# Designing a nanobody against the antitoxin RelB

The target is the addiction module antitoxin RelB from the Parcubacteria group.

Target sequence: MEKCKITYHPKVFKIDIPRLKYLAKKILPIIYKKLSFYPETYGLPLRSPLKGYWKLRIGDYRIIYKIVDNEIRIQVIGHRREVYEIVKRRLGLI

Starting nanobody, numbered sequentially: QVQLQESGGGLVQPGGSLRLSCSASGSTSNIYQIGWYRQALGKQRELVANILGVDITNYIDSVKGRFTISRDNAKNMVYLQMNSLKPEDTAVYFCNARVYVGDDPFYTIDYWGQGTQVTVSS

The two are predicted to dock like this:
Amino acid sequence: MEKCKITYHPKVFKIDIPRLKYLAKKILPIIYKKLSFYPETYGLPLRSPLKGYWKLRIGDYRIIYKIVDNEIRIQVIGHRREVYEIVKRRLGLI
Amino acid sequence: QVQLQESGGGLVQPGGSLRLSCSASGSTSNIYQIGWYRQALGKQRELVANILGVDITNYIDSVKGRFTISRDNAKNMVYLQMNSLKPEDTAVYFCNARVYVGDDPFYTIDYWGQGTQVTVSS
Repeated sequence: MEKCKITYHPKVFKIDIPRLKYLAKKILPIIYKKLSFYPETYGLPLRSPLKGYWKLRIGDYRIIYKIVDNEIRIQVIGHRREVYEIVKRRLGLI
Repeated sequence: QVQLQESGGGLVQPGGSLRLSCSASGSTSNIYQIGWYRQALGKQRELVANILGVDITNYIDSVKGRFTISRDNAKNMVYLQMNSLKPEDTAVYFCNARVYVGDDPFYTIDYWGQGTQVTVSS
């Protein structure tokens, strides 16, 4: 079994993946490969107001996630210019 | 509830091929990930390949280029084409579906089939 189960916010499928278009087929497998076994190795922890969340960098894109036991909860996938505003809205912080 | 049924396992010589099938039935509309795991004797179950959402595929490195996952949405079928089989591919292969449950965006359930044996021996 992989070390960590990866779960995606439904808006990742409804909004984020469609916005990525062809890049989704490149980015999503990388998320799985890196975060299923070593989520704290490949990612960086975030500070306030996103304390408790992590980011993974893939080129100009960011994946915001939370680690809960052995579950990796993907909140947002988006371009570095917009991803932090999207995640704050999705989490109800703004 | 989701029910998963695997088929297509068997005994094959190294270099041979097999095609596994997984039939999904029941409440399948909330499946967000479906795919294949395997468990060799004395080892932990490991991912082989999956499909995320509509068409995003993942493979572990040891099967890339040899195995192909595909689906037929009209029939609720998922397939694993396994080519260039090696003795190290010997395992019980399980179909898995991950499903959203209720209104919580991160509450999910895994469903598993009973497994199908694949044996690659000289």

All structures and binding effects described here are computed, not measured.

## Round 1: R98->E/D110->Q

Mutating the binder's CDR3 with R98->E/D110->Q is predicted to be severely damaging. Originally, R98 forms a salt bridge with target E2 and lies against target K5, while D110 pairs with K5. The variant has no reliable pose. Reversing one charge and removing the other plausibly spoils this pairing, although their effects cannot be separated.

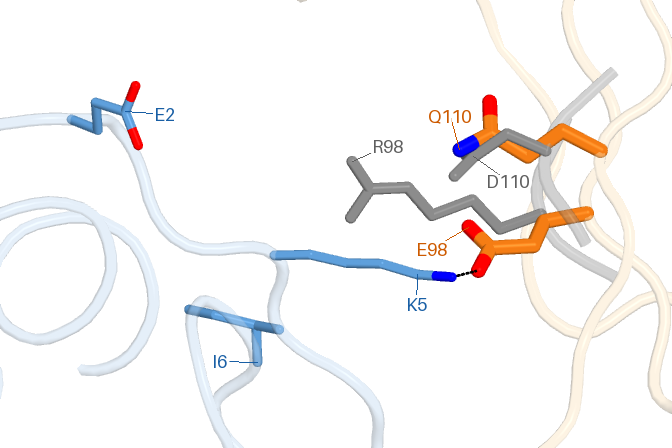
R98->E/D110->Q near target E2, K5 and I6, with old side chains gray, new ones orange and target residues blue. These views use one predicted model apiece and draw its polar contacts as dashes; the discussion ignores those that don't recur across predictions.

## Round 2: L52->I/F106->K

With L52->I/F106->K, the nanobody is predicted to bind much more weakly. L52 in CDR2 normally meets target Y8, F13 and L28, while F106 in CDR3 rests on target T7, Y8, H9, R73, I74 and Q75. No dependable complex emerges. Lysine may suit that surface poorly, lacking a ring and bringing positive charge near R73.

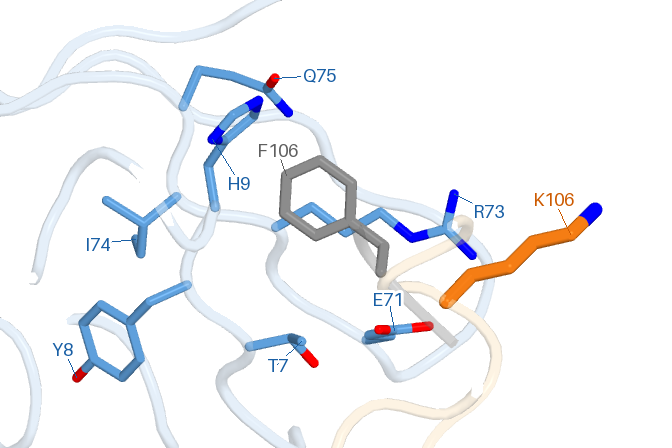
F106->K, overlaid on the earlier pose, near target T7, Y8, H9 and R73.

## Round 3: I56->W

I56->W in CDR2 is expected to hurt. Isoleucine sits against target A24, K25, L28 and P29; tryptophan leaves P29 and reaches I17 and K21. Binder Y32 also loses target Y8, and the salt bridges from binder D55 to K25 and binder R98 to E2 disappear. The bulky ring probably shifts the wider interface.

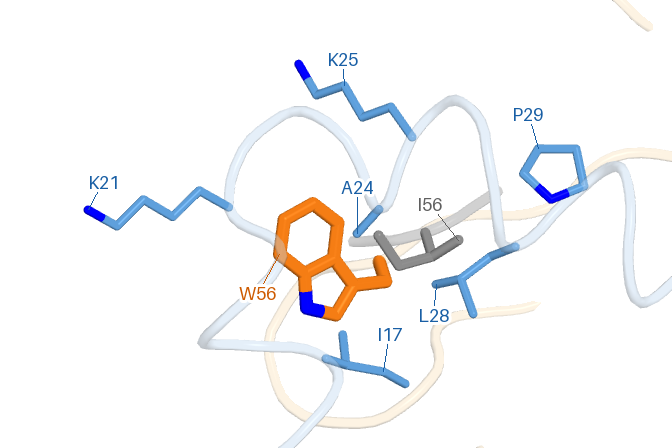
I56->W among target I17, K21, A24, K25, L28 and P29.

## Round 4: R98->N/F106->K

R98->N/F106->K is predicted to weaken binding greatly. Asparagine cannot reproduce the salt bridge to target E2, and lysine again replaces the ring lying across target T7 to H9. The pose is uncertain, and either mutation could be responsible.

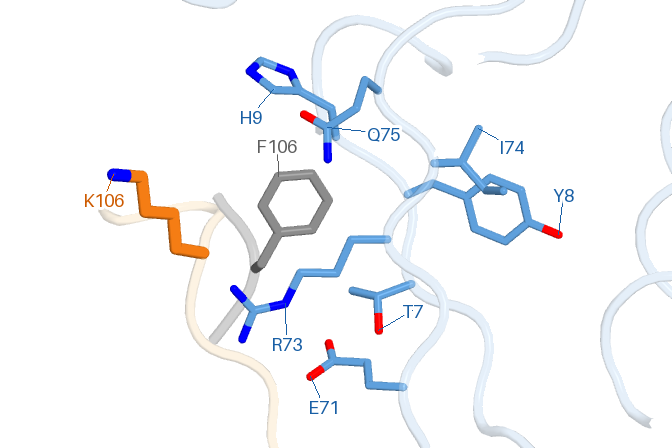
F106->K, superimposed on the earlier pose, beside target T7, H9, R73 and Q75.

## Round 5: L52->I/Y100->N

The pair L52->I/Y100->N is predicted to be damaging. Isoleucine keeps leucine's contacts with target Y8, F13 and L28. In CDR3, Y100 hydrogen-bonds to the target Y8 backbone and nestles against Y8, P10 and F13, whereas asparagine makes no lasting contact. Losing the tyrosine is the likelier cause, though neither mutation is tested alone.

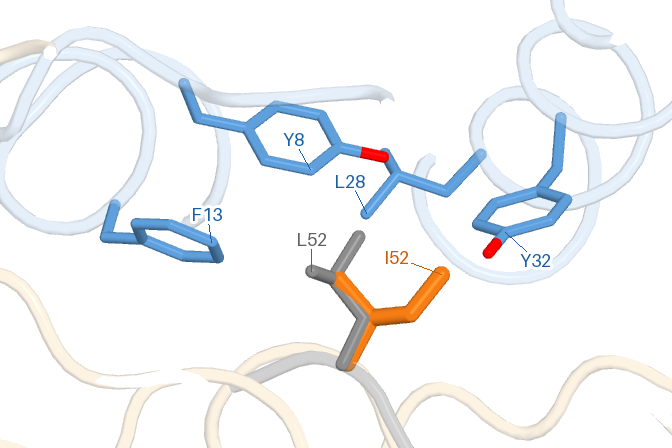
L52->I near target Y8, F13, L28 and Y32.

## Round 6: Y100->W/D110->Q

Y100->W/D110->Q is expected to hurt badly. Tryptophan is aromatic but cannot place a hydroxyl as tyrosine does near the target Y8 backbone, and glutamine lacks the charge that pairs with target K5. Without a trustworthy pose, both remain possible explanations.

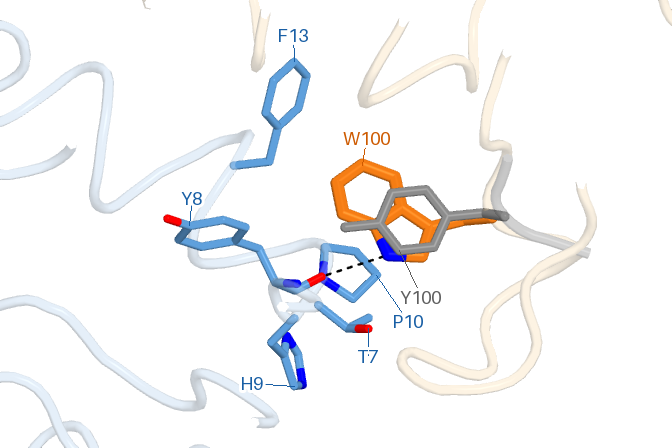
Y100->W beside target Y8, P10 and F13.

## Round 7: Y32->W

Y32->W, in the binder's CDR1, is predicted to be highly damaging. The tyrosine hydrogen-bonds to the backbone of target I6 and touches Y8 and F13. With tryptophan, the binder cannot be placed reliably, suggesting that the larger ring does not fit.

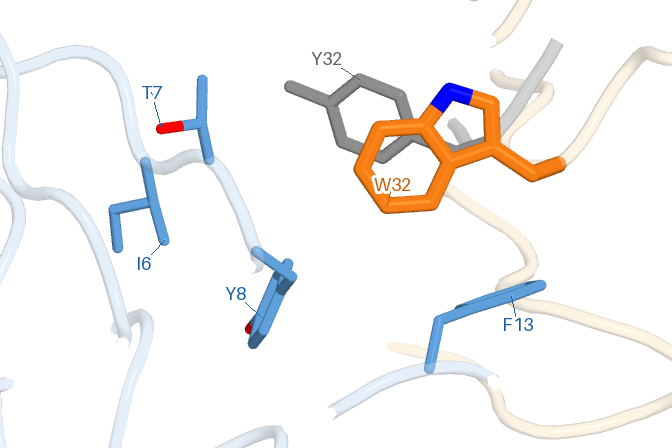
Y32->W near target I6, Y8 and F13.

## Round 8: T108->Q

The T108->Q variant is predicted to bind far more weakly. This CDR3 threonine hydrogen-bonds to target K5, and its replacement leaves no convincing pose. Glutamine can also accept hydrogen bonds, so its extra length, or the loss of threonine's backbone-restraining branch, may be the problem.

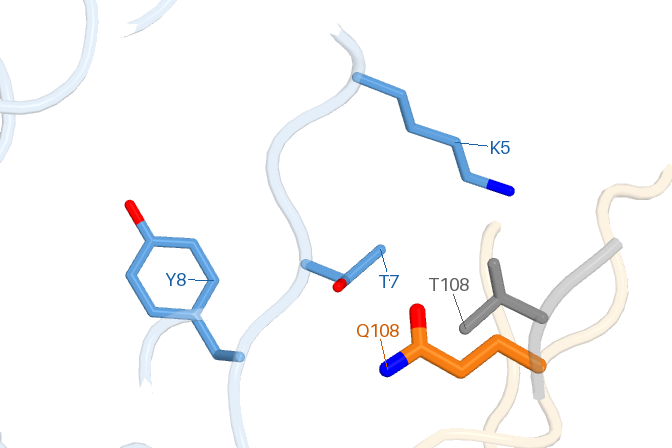
T108->Q near target K5, T7 and Y8.

## Round 9: G53->D/P105->G

G53->D/P105->G is expected to hurt substantially. G53 in CDR2 only grazes target F13, while P105 in CDR3 leans on target H9 and P10. The variant's placement is unresolved. Aspartate may crowd a nonpolar spot, and glycine may loosen CDR3.

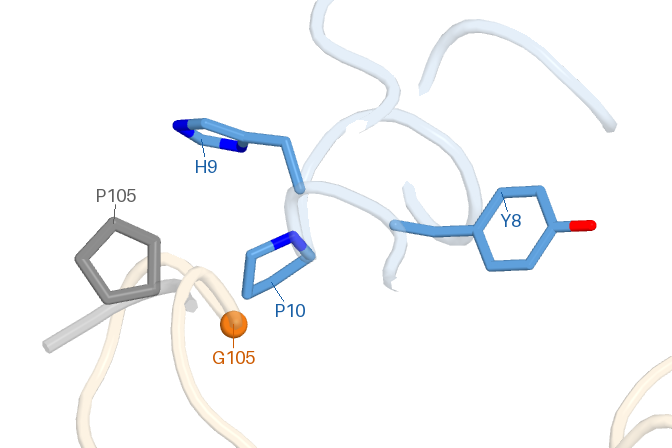
P105->G, laid over the earlier pose, near target Y8, H9 and P10.

## Round 10: D55->N/N58->I

D55->N/N58->I in CDR2 is predicted to be advantageous. Position 55 gives up its salt bridge and now just brushes target K25, and binder I56 loses contact with target P29. Isoleucine at 58 meets target P29 and Y32, as asparagine did. A nonpolar side chain plausibly suits those rings better, though the gain belongs to the pair. Both mutations are carried forward into the running best.

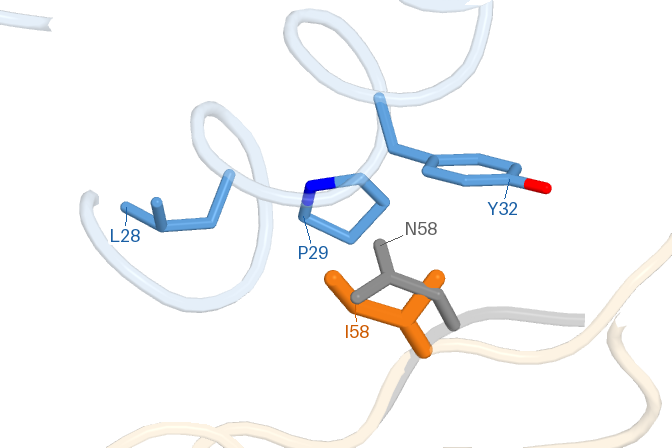
N58->I beside target L28, P29 and Y32.

## Round 11: F106->W

Adding F106->W gives a design predicted to bind more tightly. Tryptophan retains the contacts with target T7, Y8, H9, R73, I74 and Q75, and framework Y37 now nestles against target E2. The larger ring probably covers the same broad surface more fully. W106 joins the running best.

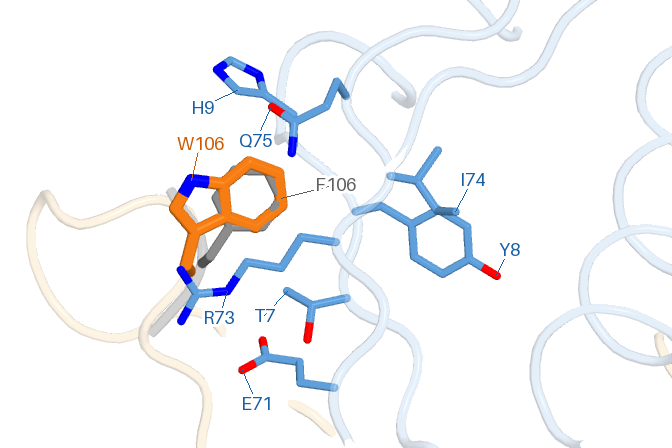
F106->W against target T7, Y8, H9, R73, I74 and Q75.

## Round 12: Y32->H/P105->F

Compared with the running best, Y32->H/P105->F is predicted to bind more weakly. Histidine keeps target Y8 and F13, adding T7 and a hydrogen bond to the Y8 backbone. Phenylalanine keeps proline's partners, target H9 and P10.

Elsewhere, binder I58 gains target L28, and binder R98 bonds to the I6 backbone. However, binder L52, I56 and Y100 lose target L28, A24 and F13, respectively. These nonpolar losses may outweigh the gains.

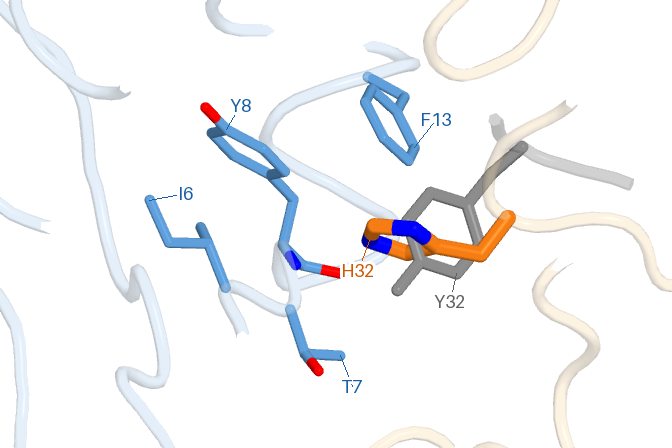
Y32->H near target I6, T7, Y8 and F13.

## Round 13: T108->D/D110->Q

T108->D/D110->Q is predicted to be very damaging. Both original residues engage target K5, through a hydrogen bond and a salt bridge. No reliable pose remains, so an acid at 108 apparently cannot stand in for that arrangement.

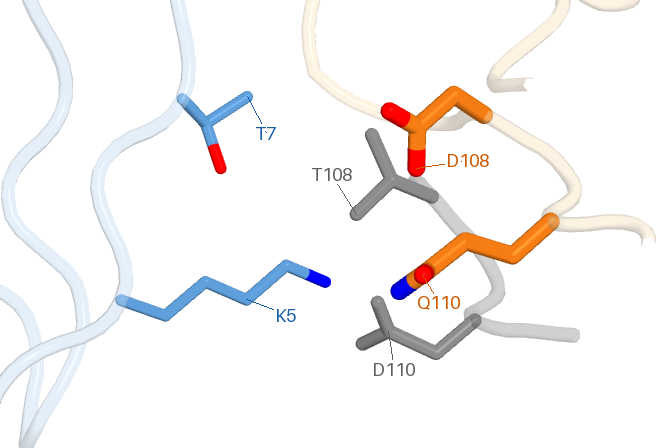
T108->D/D110->Q near target K5 and T7.

## Round 14: Y32->F

Y32->F is predicted to be tolerated, with essentially unchanged binding. In the running best, binder Y32 rests on target Y8 and F13 without its earlier hydrogen bond to I6. Phenylalanine preserves those contacts, so the hydroxyl seems dispensable. The tyrosine stays.

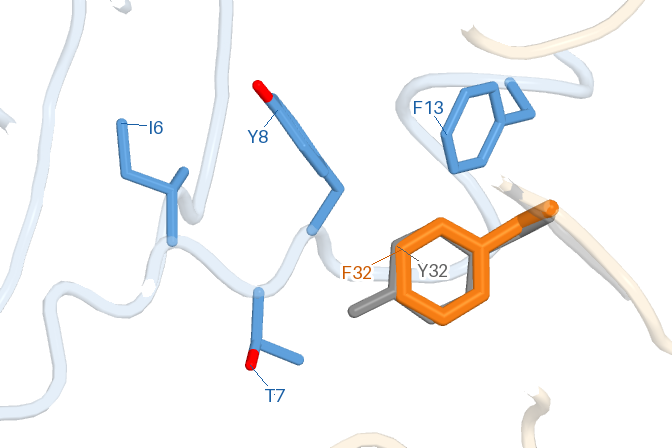
Y32->F beside target I6, Y8 and F13.

## Round 15: N55->W

N55->W is expected neither to help nor to hurt. Asparagine scarcely reaches target K25, whereas tryptophan lies along K21 and K25. A close approach between the positive charges of binder R98 and target K5 also disappears. These contacts do not explain the lack of gain, and N55 is retained.

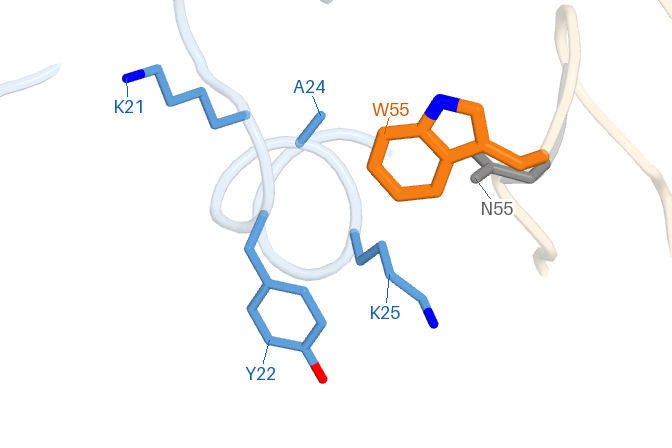
N55->W near target K21, Y22, A24 and K25.

## Round 16: Y32->E

The binder mutation Y32->E is predicted to be tolerated. Glutamate keeps target F13 and trades packing against Y8 for a hydrogen bond to its backbone. Binder R98 gains a bond to the target I6 backbone, while binder Y37 loses E2 and binder T108 loses its bond to K5. Gains and losses appear to balance, and the running best stands.

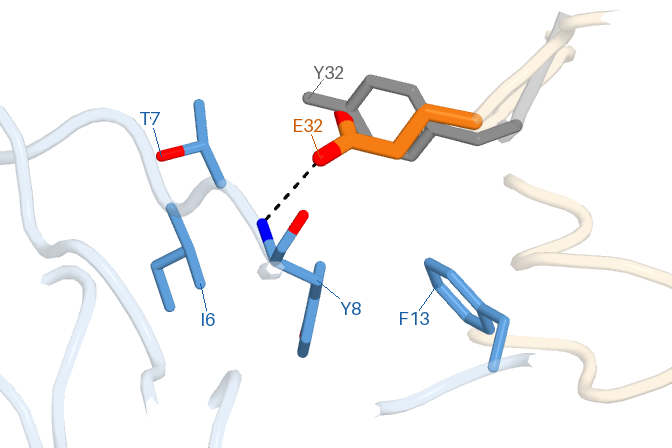
Y32->E near target I6, T7, Y8 and F13.

## The final design

The best design carries D55->N/N58->I/F106->W and is predicted to bind much more tightly than the starting nanobody, with a confidently modelled interface.

Final sequence: QVQLQESGGGLVQPGGSLRLSCSASGSTSNIYQIGWYRQALGKQRELVANILGVNITIYIDSVKGRFTISRDNAKNMVYLQMNSLKPEDTAVYFCNARVYVGDDPWYTIDYWGQGTQVTVSS

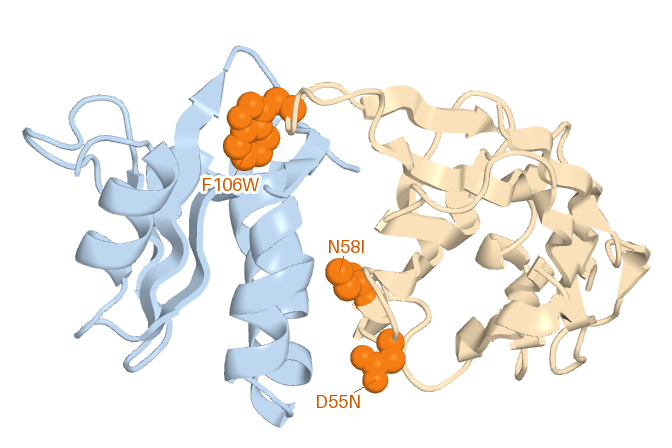
The final complex, with the target pale blue, the binder pale orange and mutated side chains as orange spheres.

## What this target wants

The predictions favor a broad aromatic side chain at binder position 106, preferably tryptophan, covering target T7 to H9 and R73 to Q75. They also support keeping binder Y100 and P105 around target Y8 to F13, although these are only changed in pairs.

Aliphatic side chains appear to suit CDR2: L52 against target Y8, F13 and L28, I56 against A24, K25 and L28, and I58 against P29 and Y32. Position 55 accepts asparagine or tryptophan and appears not to need a salt bridge. Binder position 32 accepts tyrosine, phenylalanine or glutamate, so limited size seems more important there than aromaticity.

Around target K5, the predictions favor retaining binder T108 and D110. Binder R98 is also worth keeping, although it ends up near the like charge of K5, without its salt bridge to E2. The framework contributes as well: Y37 hydrogen-bonds to target E2, D61 pairs with K33, and Q44 and L47 touch M1 and Y32.

Avoid tryptophan at binder positions 32 and 56, and glutamine at 108, each predicted to be damaging alone. F106->K and D110->Q are also suspect, since every combination containing either is predicted to bind far more weakly.